An antibody interface with a PRC-barrel domain-containing protein

A surface that mixes hydrophobic side chains with charged groups and exposed backbone poses a chemical problem: covering the hydrophobic parts is favorable, but any polar group buried along with them loses its water and needs a new partner. The site considered here, on a PRC-barrel domain-containing protein, presented such a mixture to an antibody Fv. All structures and binding outcomes described below were computed predictions, and none was measured in an experiment.

Target sequence: MRFCDLTEKEVINVCDCKCLGNVHDLDIDECDGTIRALIVPGPGKWFGCFCREFELFIPWCKIVRIGPDIILVDIDEKEAKHKV

Starting Fv: VH: QVQLVQSGAEVKKPGASVKVSCKASGYISESDTDHWVRQAPGQGLEWMGYIYMYWNYVKYNEKFKGKATMTSDTSASTAYMELSSLRSDDTAVYYCARDNFVGPGEYYWGQGTTVTVSS VL: DIVMTQSPSTLSASVGDRVTITCKASQSIYYFLAWYQQKPGKAPKLLISDASTLHSGVPSRFSGSGSGTEFTLTISSLQPDDFATYFCQQLFGLPWTFGQGTKLEIK

This is the structural model for those sequences.
Amino acid sequence: MRFCDLTEKEVINVCDCKCLGNVHDLDIDECDGTIRALIVPGPGKWFGCFCREFELFIPWCKIVRIGPDIILVDIDEKEAKHKV
Amino acid sequence: QVQLVQSGAEVKKPGASVKVSCKASGYISESDTDHWVRQAPGQGLEWMGYIYMYWNYVKYNEKFKGKATMTSDTSASTAYMELSSLRSDDTAVYYCARDNFVGPGEYYWGQGTTVTVSS
Amino acid sequence: DIVMTQSPSTLSASVGDRVTITCKASQSIYYFLAWYQQKPGKAPKLLISDASTLHSGVPSRFSGSGSGTEFTLTISSLQPDDFATYFCQQLFGLPWTFGQGTKLEIK
């Protein structure tokens, strides 16, 4: 699987069935090259101005299913928020 | 081929506890989850929760919070479910099932453990 | 909770018949649905994952279709071994609920 394939997938939280957006980045452990998390950007908060204050940090162990066009995750959205 | 072997049938009195085990014959990967499902006599299936054994993350169906406690021993390839404060309506067959989120959705089921709660 | 409703509850059929079992979800679950076969005293056996993907070792007479809210399990030509109870399960939103089951009986 290539990174661009991941970015084409919608991320949906199984806890509330909400679409969280698409994967835009990865967090990688520099010591061993493993993927620690998927990074999903936070939505824009303001009409006509998109100020992104946070991104969602989704640990690899919170993935429930990787499908062809959808990734299911089990997260607490508040806990997953990381300031940019 | 992965095989899941569960502990044997249990007969308990109301108020007691029971701990059911589920041992896998194969290697536990980072993507493996063990699910617990119950089936009361003559009834359908209820999903109780899952445990990510490698990462020690547990998610419960709200209906079973406080009743069920799920744990694991990854070195023994074994998942556990403990039921506390047993009541007669906890009488059921309890199944474990293994899923892997990276693969094509392979679900393997244990043979089931019958728990009977009677005076 | 996402409610899964199966129809019919009981189905009588003969060997060689084509049968169809339907499962409806109370909201869209996309394709995150599994079908199981269960015989008395035994654990459920996975037949179909992701609505339409046949599980390894399952005979090709079994097929699944549907997406969103309506799903169908079809057995193209019944064999004696196919008389059992069939369950669907949604795997989209927690808790992952099952349908109430469909008992397939010999006519």
């Amino acid at each position: 699987m290539r990174f661009c394939d991941l970015t084409e997938k919608e991320v949906i939280n199984v806890c509330d069935c909400k679409c969280l957006g698409n994967v835009h980045d990865l967090d990688i452990d520099e010591c061993d090259g493993t993927i620690r998390a998927l990074i999903v950007p936070g939505p824009g908060k303001w009409f006509g101005c998109f100020c992104r204050e946070f991104e969602l940090f989704i640990p690899w162990c919170k993935i429930v299913r990787i499908g062809p066009d959808i990734i299911l995750v089990d997260i607490d959205e508040k806990e997953a928020k990381h300031k940019v | 081929q992965v095989q899941l072997v569960q502990s044997g049938a249990e007969v308990k009195k109301p108020g007691a506890s029971v701990k059911v085990s589920c041992k896998a014959s194969g290697y536990i990967s980072e993507s493996d989850t063990d699910h617990w499902v119950r089936q009361a006599p003559g009834q359908g299936l209820e999903w109780m929760g899952y445990i990510y054994m490698y990462w020690n993350y547990v998610k419960y169906n709200e209906k079973f919070k406080g009743k069920a406690t799920m744990t694991s021993d990854t070195s023994a390839s074994t998942a556990y479910m403990e039921l506390s404060s047993l009541r007669s309506d906890d009488t059921a067959v309890y199944y474990c099932a293994r899923d892997n989120f990276v693969g094509p959705g392979e679900y393997y089921w244990g043979q089931g453990t019958t728990v009977t709660v009677s005076s | 909770d996402i409610v899964m409703t199966q129809s019919p509850s009981t189905l009588s059929a003969s060997v060689g018949d084509r049968v169809t079992i339907t499962c409806k979800a109370s909201q869209s679950i996309y394709y995150f649905l599994a079908w199981y076969q269960q015989k008395p005293g035994k654990a459920p056996k996975l037949l179909i994952s992701d609505a339409s993907t046949l599980h390894s070792g399952v005979p090709s007479r079994f097929s699944g279709s549907g997406s969103g809210t309506e799903f169908t399990l079809t057995i193209s030509s019944l064999q004696p071994d196919d008389f059992a109870t069939y369950f669907c399960q949604q795997l989209f939103g927690l808790p992952w609920t099952f349908g109430q089951g469909t008992k397939l009986e010999i006519k």

Residues are numbered sequentially along each chain, not by an antibody convention. In the starting model, the heavy chain lay against the target's helix and strand from Trp60 to Ile66 and also reached target Asp74. The light chain covered target Ile12, Val14, Ile70 and Leu72, while light-chain Asp50 formed a salt bridge with target Arg65. Each mutant was built on and compared with the baseline, meaning the best design up to that point.

The heavy-chain Tyr50→Phe mutant was predicted to lose affinity for the target. In CDR-H2, the tyrosine had hydrogen-bonded to target Asp74, whereas phenylalanine, lacking the hydroxyl, made no stable contact. Heavy-chain Trp55 gained packing against target Trp60, but this apparently did not compensate. The starting design remained the baseline.

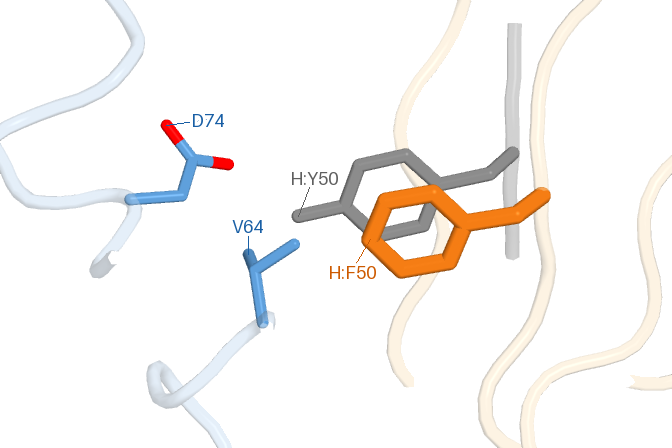
Heavy-chain Tyr50→Phe is shown with target Val64 and Asp74, with the old side chain in gray, the new one in orange and target residues in blue. Throughout, dashed lines are the polar contacts of just the one model drawn; the description keeps to bonds found in a majority of the models.

The heavy-chain Phe101→Ile mutant formed a complex computed to be tighter than the baseline. This CDR-H3 residue kept its packing against target Trp60, Ile63 and Val64 and its main-chain hydrogen bond with Ile66, although it no longer packed against Ile66 in this model. Elsewhere, the backbones of heavy-chain Glu30 and Gly103 gained hydrogen bonds to target Trp60 and Arg65, respectively, and heavy-chain Trp55 met Trp60. The smaller side chain may have let the loops settle more closely, outweighing the loss of the bond between heavy-chain Tyr50 and target Asp74. The substitution was carried forward.

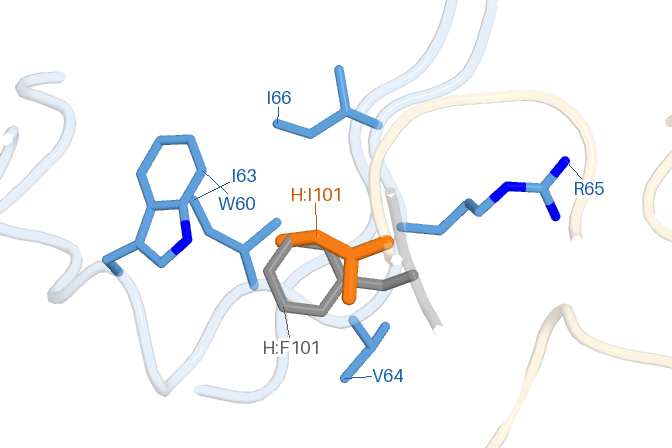
Heavy-chain Phe101→Ile is shown with target Trp60, Ile63, Val64, Arg65 and Ile66.

When light-chain Leu91→Gln was introduced, the modelled complex was tighter. The leucine, in CDR-L3, had only grazed target Leu72, while glutamine hydrogen-bonded to target Arg65. An amide oxygen is a good acceptor for a guanidinium group, so the gain probably came from exchanging a little-used hydrophobic group for a polar partner. This substitution also joined the baseline.

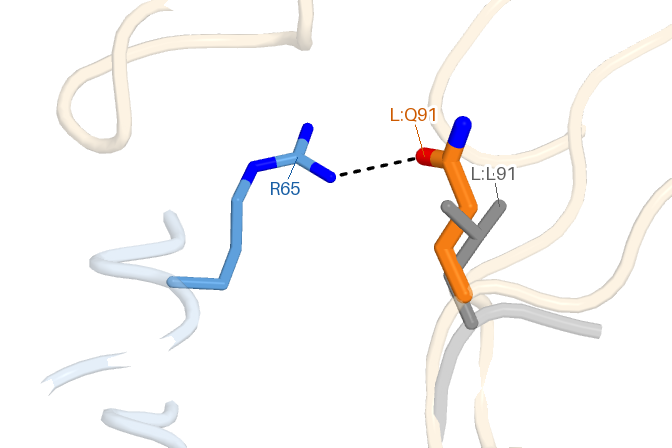
Light-chain Leu91→Gln is shown with target Arg65.

For heavy-chain Pro104→Glu, predicted binding worsened. The backbone of this CDR-H3 proline had hydrogen-bonded to target Arg65. Glutamate offered a complementary charge, yet it only brushed the arginine and formed no salt bridge, and light-chain Leu94 lost its packing against target Val14. Proline restricts backbone rotation and may have held the loop in a useful shape. It was retained.

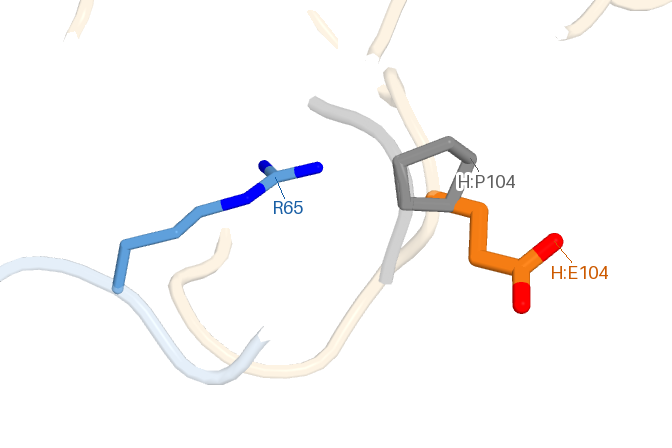
Heavy-chain Pro104→Glu is shown with target Arg65.

The heavy-chain Ser31→Thr + light-chain Tyr30→Phe mutant was expected to lose affinity. In CDR-H1, the serine's hydrogen bond to target Trp60 gave way to a marginal contact, and neighboring heavy-chain Glu30 lost its backbone bond to the same residue. In CDR-L1, phenylalanine covered target Ile12 and Ile70 as tyrosine had. New hydrogen bonds from heavy-chain Tyr50 and Tyr57 to target Asp74 did not rescue the mutant. The contacts suggested a disturbance in CDR-H1, but the effects of the two substitutions could not be separated, and neither was kept.

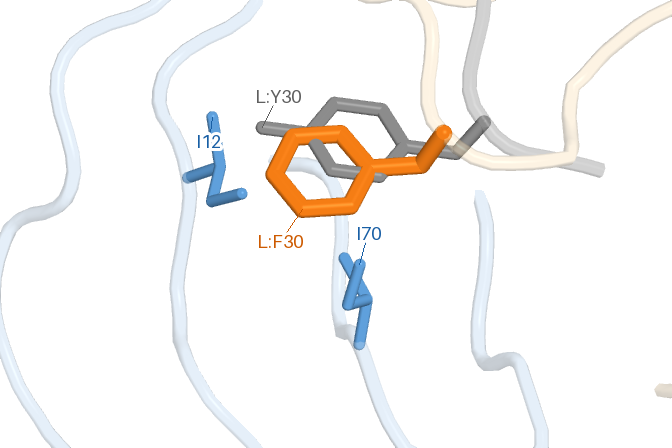
Light-chain Tyr30→Phe is shown with target Ile12 and Ile70.

The heavy-chain Tyr52→Trp mutant was modelled as binding less tightly than the baseline. This CDR-H2 tyrosine had hydrogen-bonded to the target backbone at Trp60 and Ile63 while resting against Cys61. Tryptophan packed against Trp60 and Cys61 but made neither bond, and heavy-chain Glu30 and Ile101 lost contacts with Trp60. A larger ring seemed a poor exchange for a well-placed hydroxyl, and tyrosine stayed.

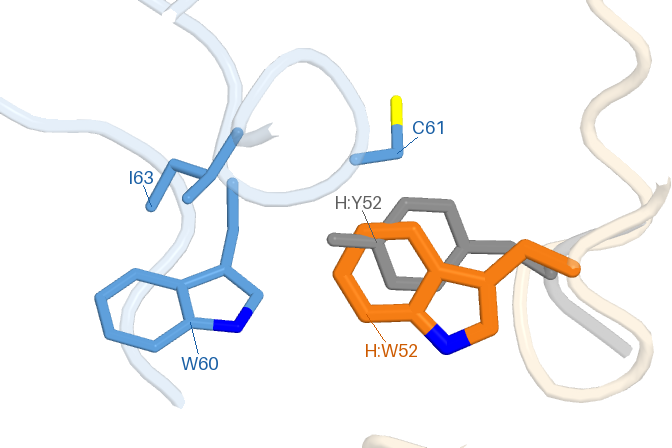
Heavy-chain Tyr52→Trp is shown with target Trp60, Cys61 and Ile63.

When heavy-chain Glu30→Ile + heavy-chain Asp99→Leu were introduced, the predicted complex was tighter. Isoleucine preserved the backbone hydrogen bond to target Trp60 and added packing against Thr34 and Trp60. In CDR-H3, the aspartate had made no lasting target contact, and leucine just reached target Arg65. Light-chain Leu94 and Trp96 gained packing against target Val64 and Arg65, respectively, while heavy-chain Pro104 lost its bond to Arg65. Either the added packing or the removal of two carboxylates, which are costly to desolvate, could have helped, so neither substitution could be credited alone. Both entered the baseline.

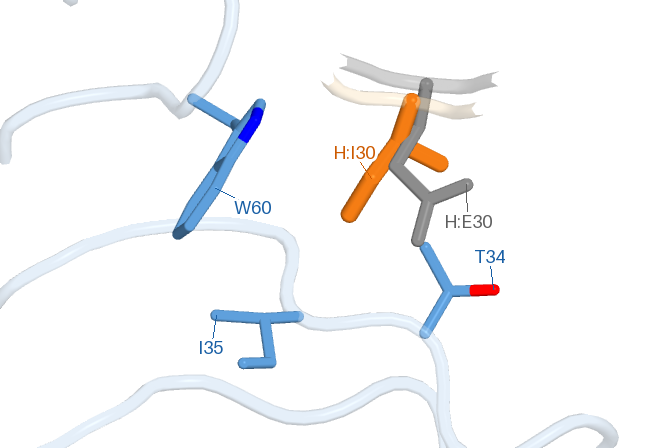
Heavy-chain Glu30→Ile is shown with target Thr34, Ile35 and Trp60.

With heavy-chain Ser31→Ile, computed binding worsened. Serine touched target Trp60 only lightly in this baseline, and isoleucine did no more. The losses lay nearby, at target Thr34, which no longer packed against heavy-chain Ile30 or Tyr54 and lost its hydrogen bond with the latter. A β-branched residue may have fitted this part of CDR-H1 poorly, an inference consistent with the earlier threonine mutant. Serine was kept.

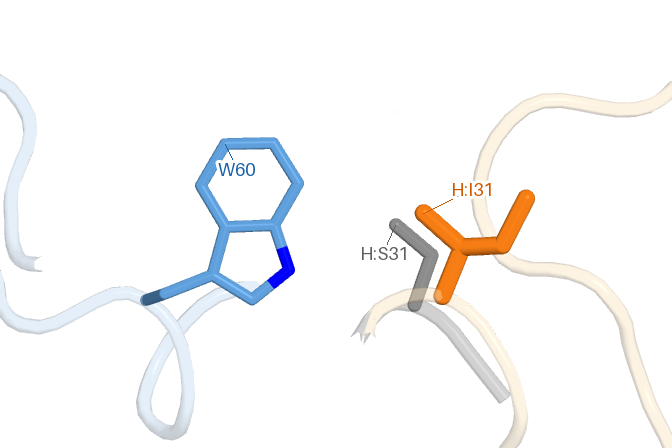
Heavy-chain Ser31→Ile is shown with target Trp60.

The light-chain Leu94→Val mutant was predicted to keep about the affinity of the baseline. This CDR-L3 leucine had lain against target Val14, Val64 and Asp74, whereas the shorter valine only skimmed Val14 and Asp74. The full reach of leucine therefore appeared dispensable when a small nonpolar residue took its place. With no clear gain, the baseline was unchanged.

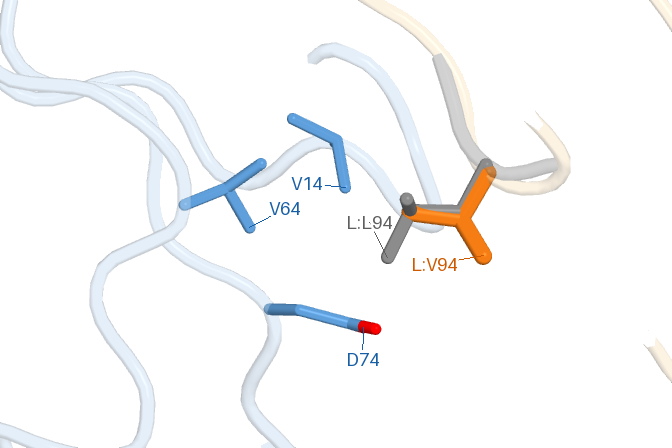
Light-chain Leu94→Val is shown with target Val14, Val64 and Asp74.

The light-chain Phe32→Asp mutant was computed to bind far less tightly than the baseline. The CDR-L1 ring had covered target Arg65, Ile70 and Leu72. With aspartate, the antibody adopted a different pose, in which the new carboxylate paired with target Lys18. Burying a charge against isoleucine and leucine was probably too costly, and the salt bridge belonged to a poorer arrangement overall. The substitution was discarded.

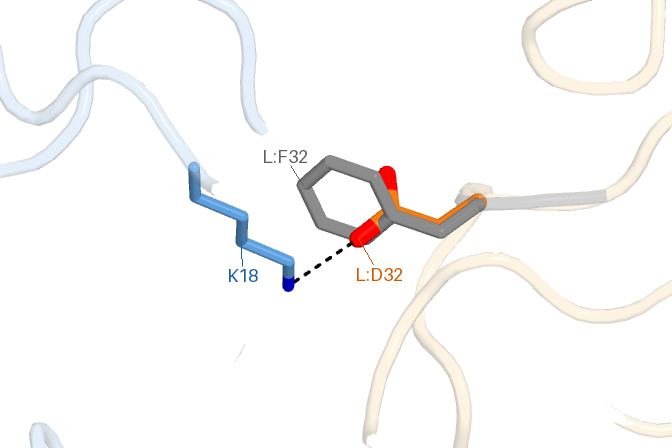
Light-chain Phe32→Asp is shown with target Lys18, with the old binder superimposed on the new pose.

When heavy-chain Gly103→Asn + light-chain Phe32→Val were introduced, the modelled complex was much weaker. The CDR-H3 glycine had used its backbone to bond with target Arg65 and Ile66, but asparagine held no consistent contact. Valine scarcely reached target Arg65, Ile70 and Leu72, and contacts with target Thr34 and Val14 were lost elsewhere. Glycine allows close approaches and backbone angles that other residues resist, and valine offers less surface than phenylalanine, so either change could have contributed. Neither was adopted.

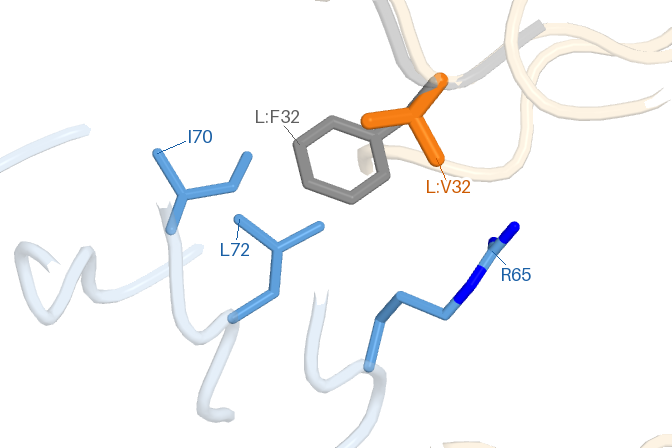
Light-chain Phe32→Val is shown with target Arg65, Ile70 and Leu72.

For light-chain Phe92→Val, predicted binding held at about the same level. This CDR-L3 ring had spanned target Ile12, Cys17 and Leu72, and valine retained only Leu72. The main-chain bond between heavy-chain Gly103 and target Ile66 also disappeared, as did the packing of light-chain Leu94 against target Val64. The contacts did not explain why these losses were tolerated. Phenylalanine remained in the baseline.

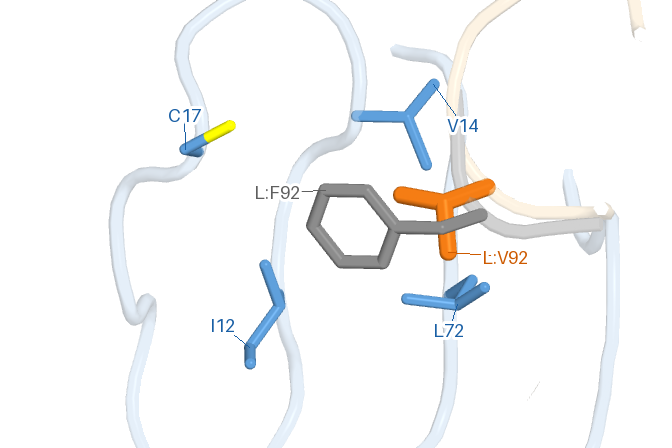
Light-chain Phe92→Val is shown with target Ile12, Val14, Cys17 and Leu72.

The light-chain Phe32→Ile mutant was expected to lose affinity. Isoleucine packed against target Ile70 but no longer against Arg65 or Leu72, and light-chain Trp96 also lost its packing against Arg65. Taken with the aspartate and valine mutants, this suggested that hydrophobicity alone was insufficient here. A broad, flat ring could lie against the arginine while also reaching both aliphatic side chains. Phenylalanine was again retained.

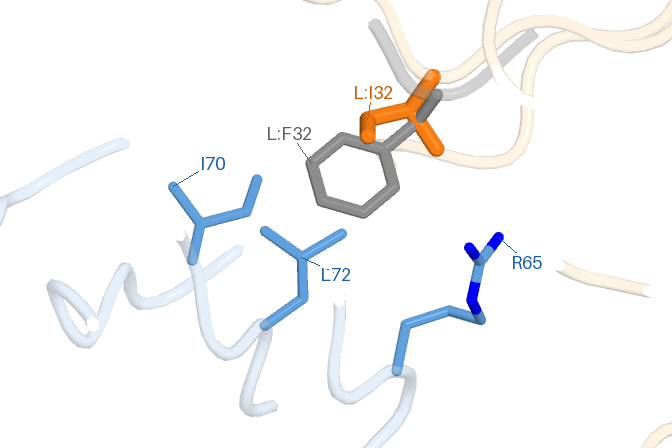
Light-chain Phe32→Ile is shown with target Arg65, Ile70 and Leu72.

The heavy-chain Ile30→Asn mutant was modelled as binding about as tightly as the baseline. Asparagine gave up the packing against target Thr34 and Trp60 but kept the backbone hydrogen bond to Trp60, while heavy-chain Gly103 lost its bond to target Ile66. Isoleucine's packing thus seemed to contribute little, a caution against using it to explain the earlier gain from the paired substitutions. The baseline did not change.

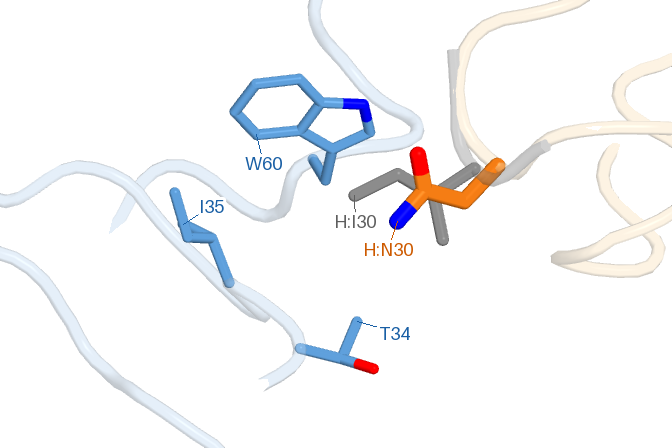
Heavy-chain Ile30→Asn is shown with target Thr34, Ile35 and Trp60.

When heavy-chain Ile30→Tyr was introduced, the predicted strength of the complex was little different. Tyrosine preserved the contacts with target Thr34 and Trp60 and added a hydrogen bond to the backbone of Ile35. Heavy-chain Trp55 gained packing against target Arg36, but both it and heavy-chain Tyr54 lost their hold on Thr34. The gains and losses plausibly cancelled, and isoleucine stayed.

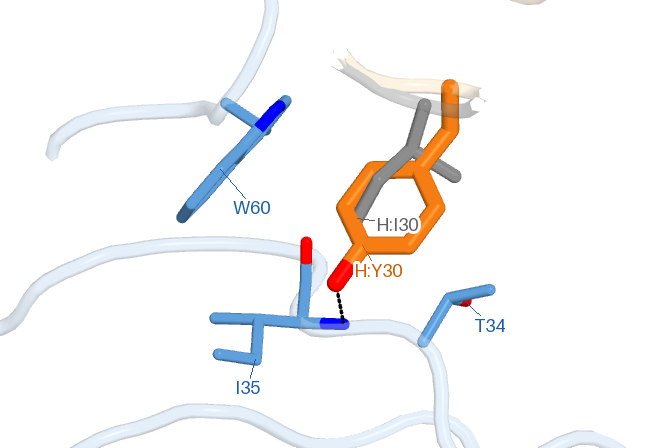
Heavy-chain Ile30→Tyr is shown with target Thr34, Ile35 and Trp60.

With light-chain Leu94→Lys, computed binding worsened sharply. Lysine made only glancing contact with target Val14, Val64 and Asp74, where leucine had packed, and formed no salt bridge with the aspartate. Heavy-chain Ile101 and Val102 also lost packing against target Ile66, and heavy-chain Gly103 lost its bond to that residue. Because valine had been tolerated despite reduced packing, the likelier cause was a long, charged side chain placed beside nonpolar residues without a partner. The substitution was rejected.

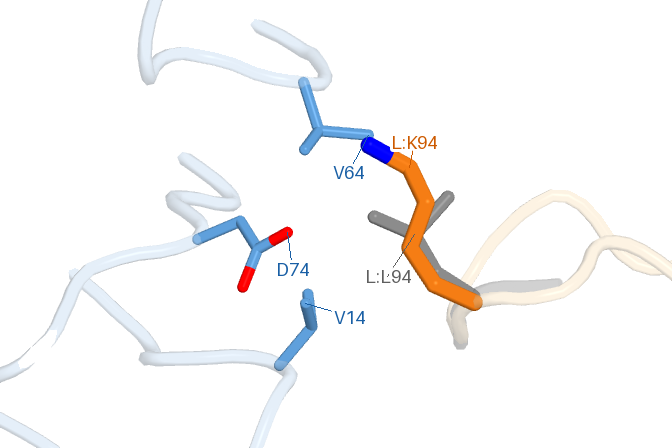
Light-chain Leu94→Lys is shown with target Val14, Val64 and Asp74.

The best design overall carried heavy-chain Glu30→Ile + Asp99→Leu + Phe101→Ile together with light-chain Leu91→Gln. It was predicted to bind far better than the starting Fv, and its interface was modelled with confidence.

Final Fv: VH: QVQLVQSGAEVKKPGASVKVSCKASGYISISDTDHWVRQAPGQGLEWMGYIYMYWNYVKYNEKFKGKATMTSDTSASTAYMELSSLRSDDTAVYYCARLNIVGPGEYYWGQGTTVTVSS VL: DIVMTQSPSTLSASVGDRVTITCKASQSIYYFLAWYQQKPGKAPKLLISDASTLHSGVPSRFSGSGSGTEFTLTISSLQPDDFATYFCQQQFGLPWTFGQGTKLEIK

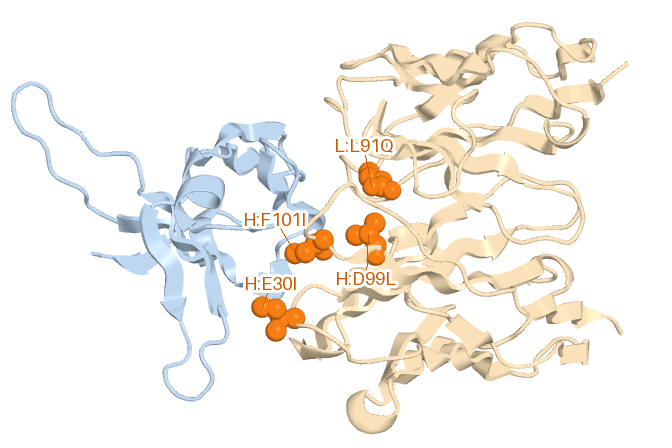
The whole final complex is shown with the target in pale blue, the binder in pale orange and the side chains that differ from the start as orange spheres.

On the heavy chain, the predictions favored a close fit to the target from Trp60 to Ile66. Isoleucine suited position 101 better than phenylalanine, and tyrosine at position 52 supplied hydrogen bonds to the target backbone. Heavy-chain Ser31, Tyr50 and Pro104 were preferred to their replacements, as perhaps was Gly103, which was changed only in a pair. Heavy-chain positions 30 and 99 fared better with their acids jointly removed, and position 30 accepted varied neutral residues. Heavy-chain Tyr54, Trp55, Tyr57 and Lys59 added contacts but were not varied.

On the light chain, the predictions favored an aromatic ring at position 32 over target Arg65, Ile70 and Leu72, a hydrogen-bond acceptor at position 91 to join light-chain Asp50 in engaging that arginine, and an aliphatic residue at position 94. Position 92 tolerated a smaller hydrophobic group. The predictions disfavored extra bulk at heavy-chain positions 31 and 52 and, most strongly among single substitutions, aspartate at light-chain position 32 or lysine at 94, where a charge faced the target's hydrophobic surface.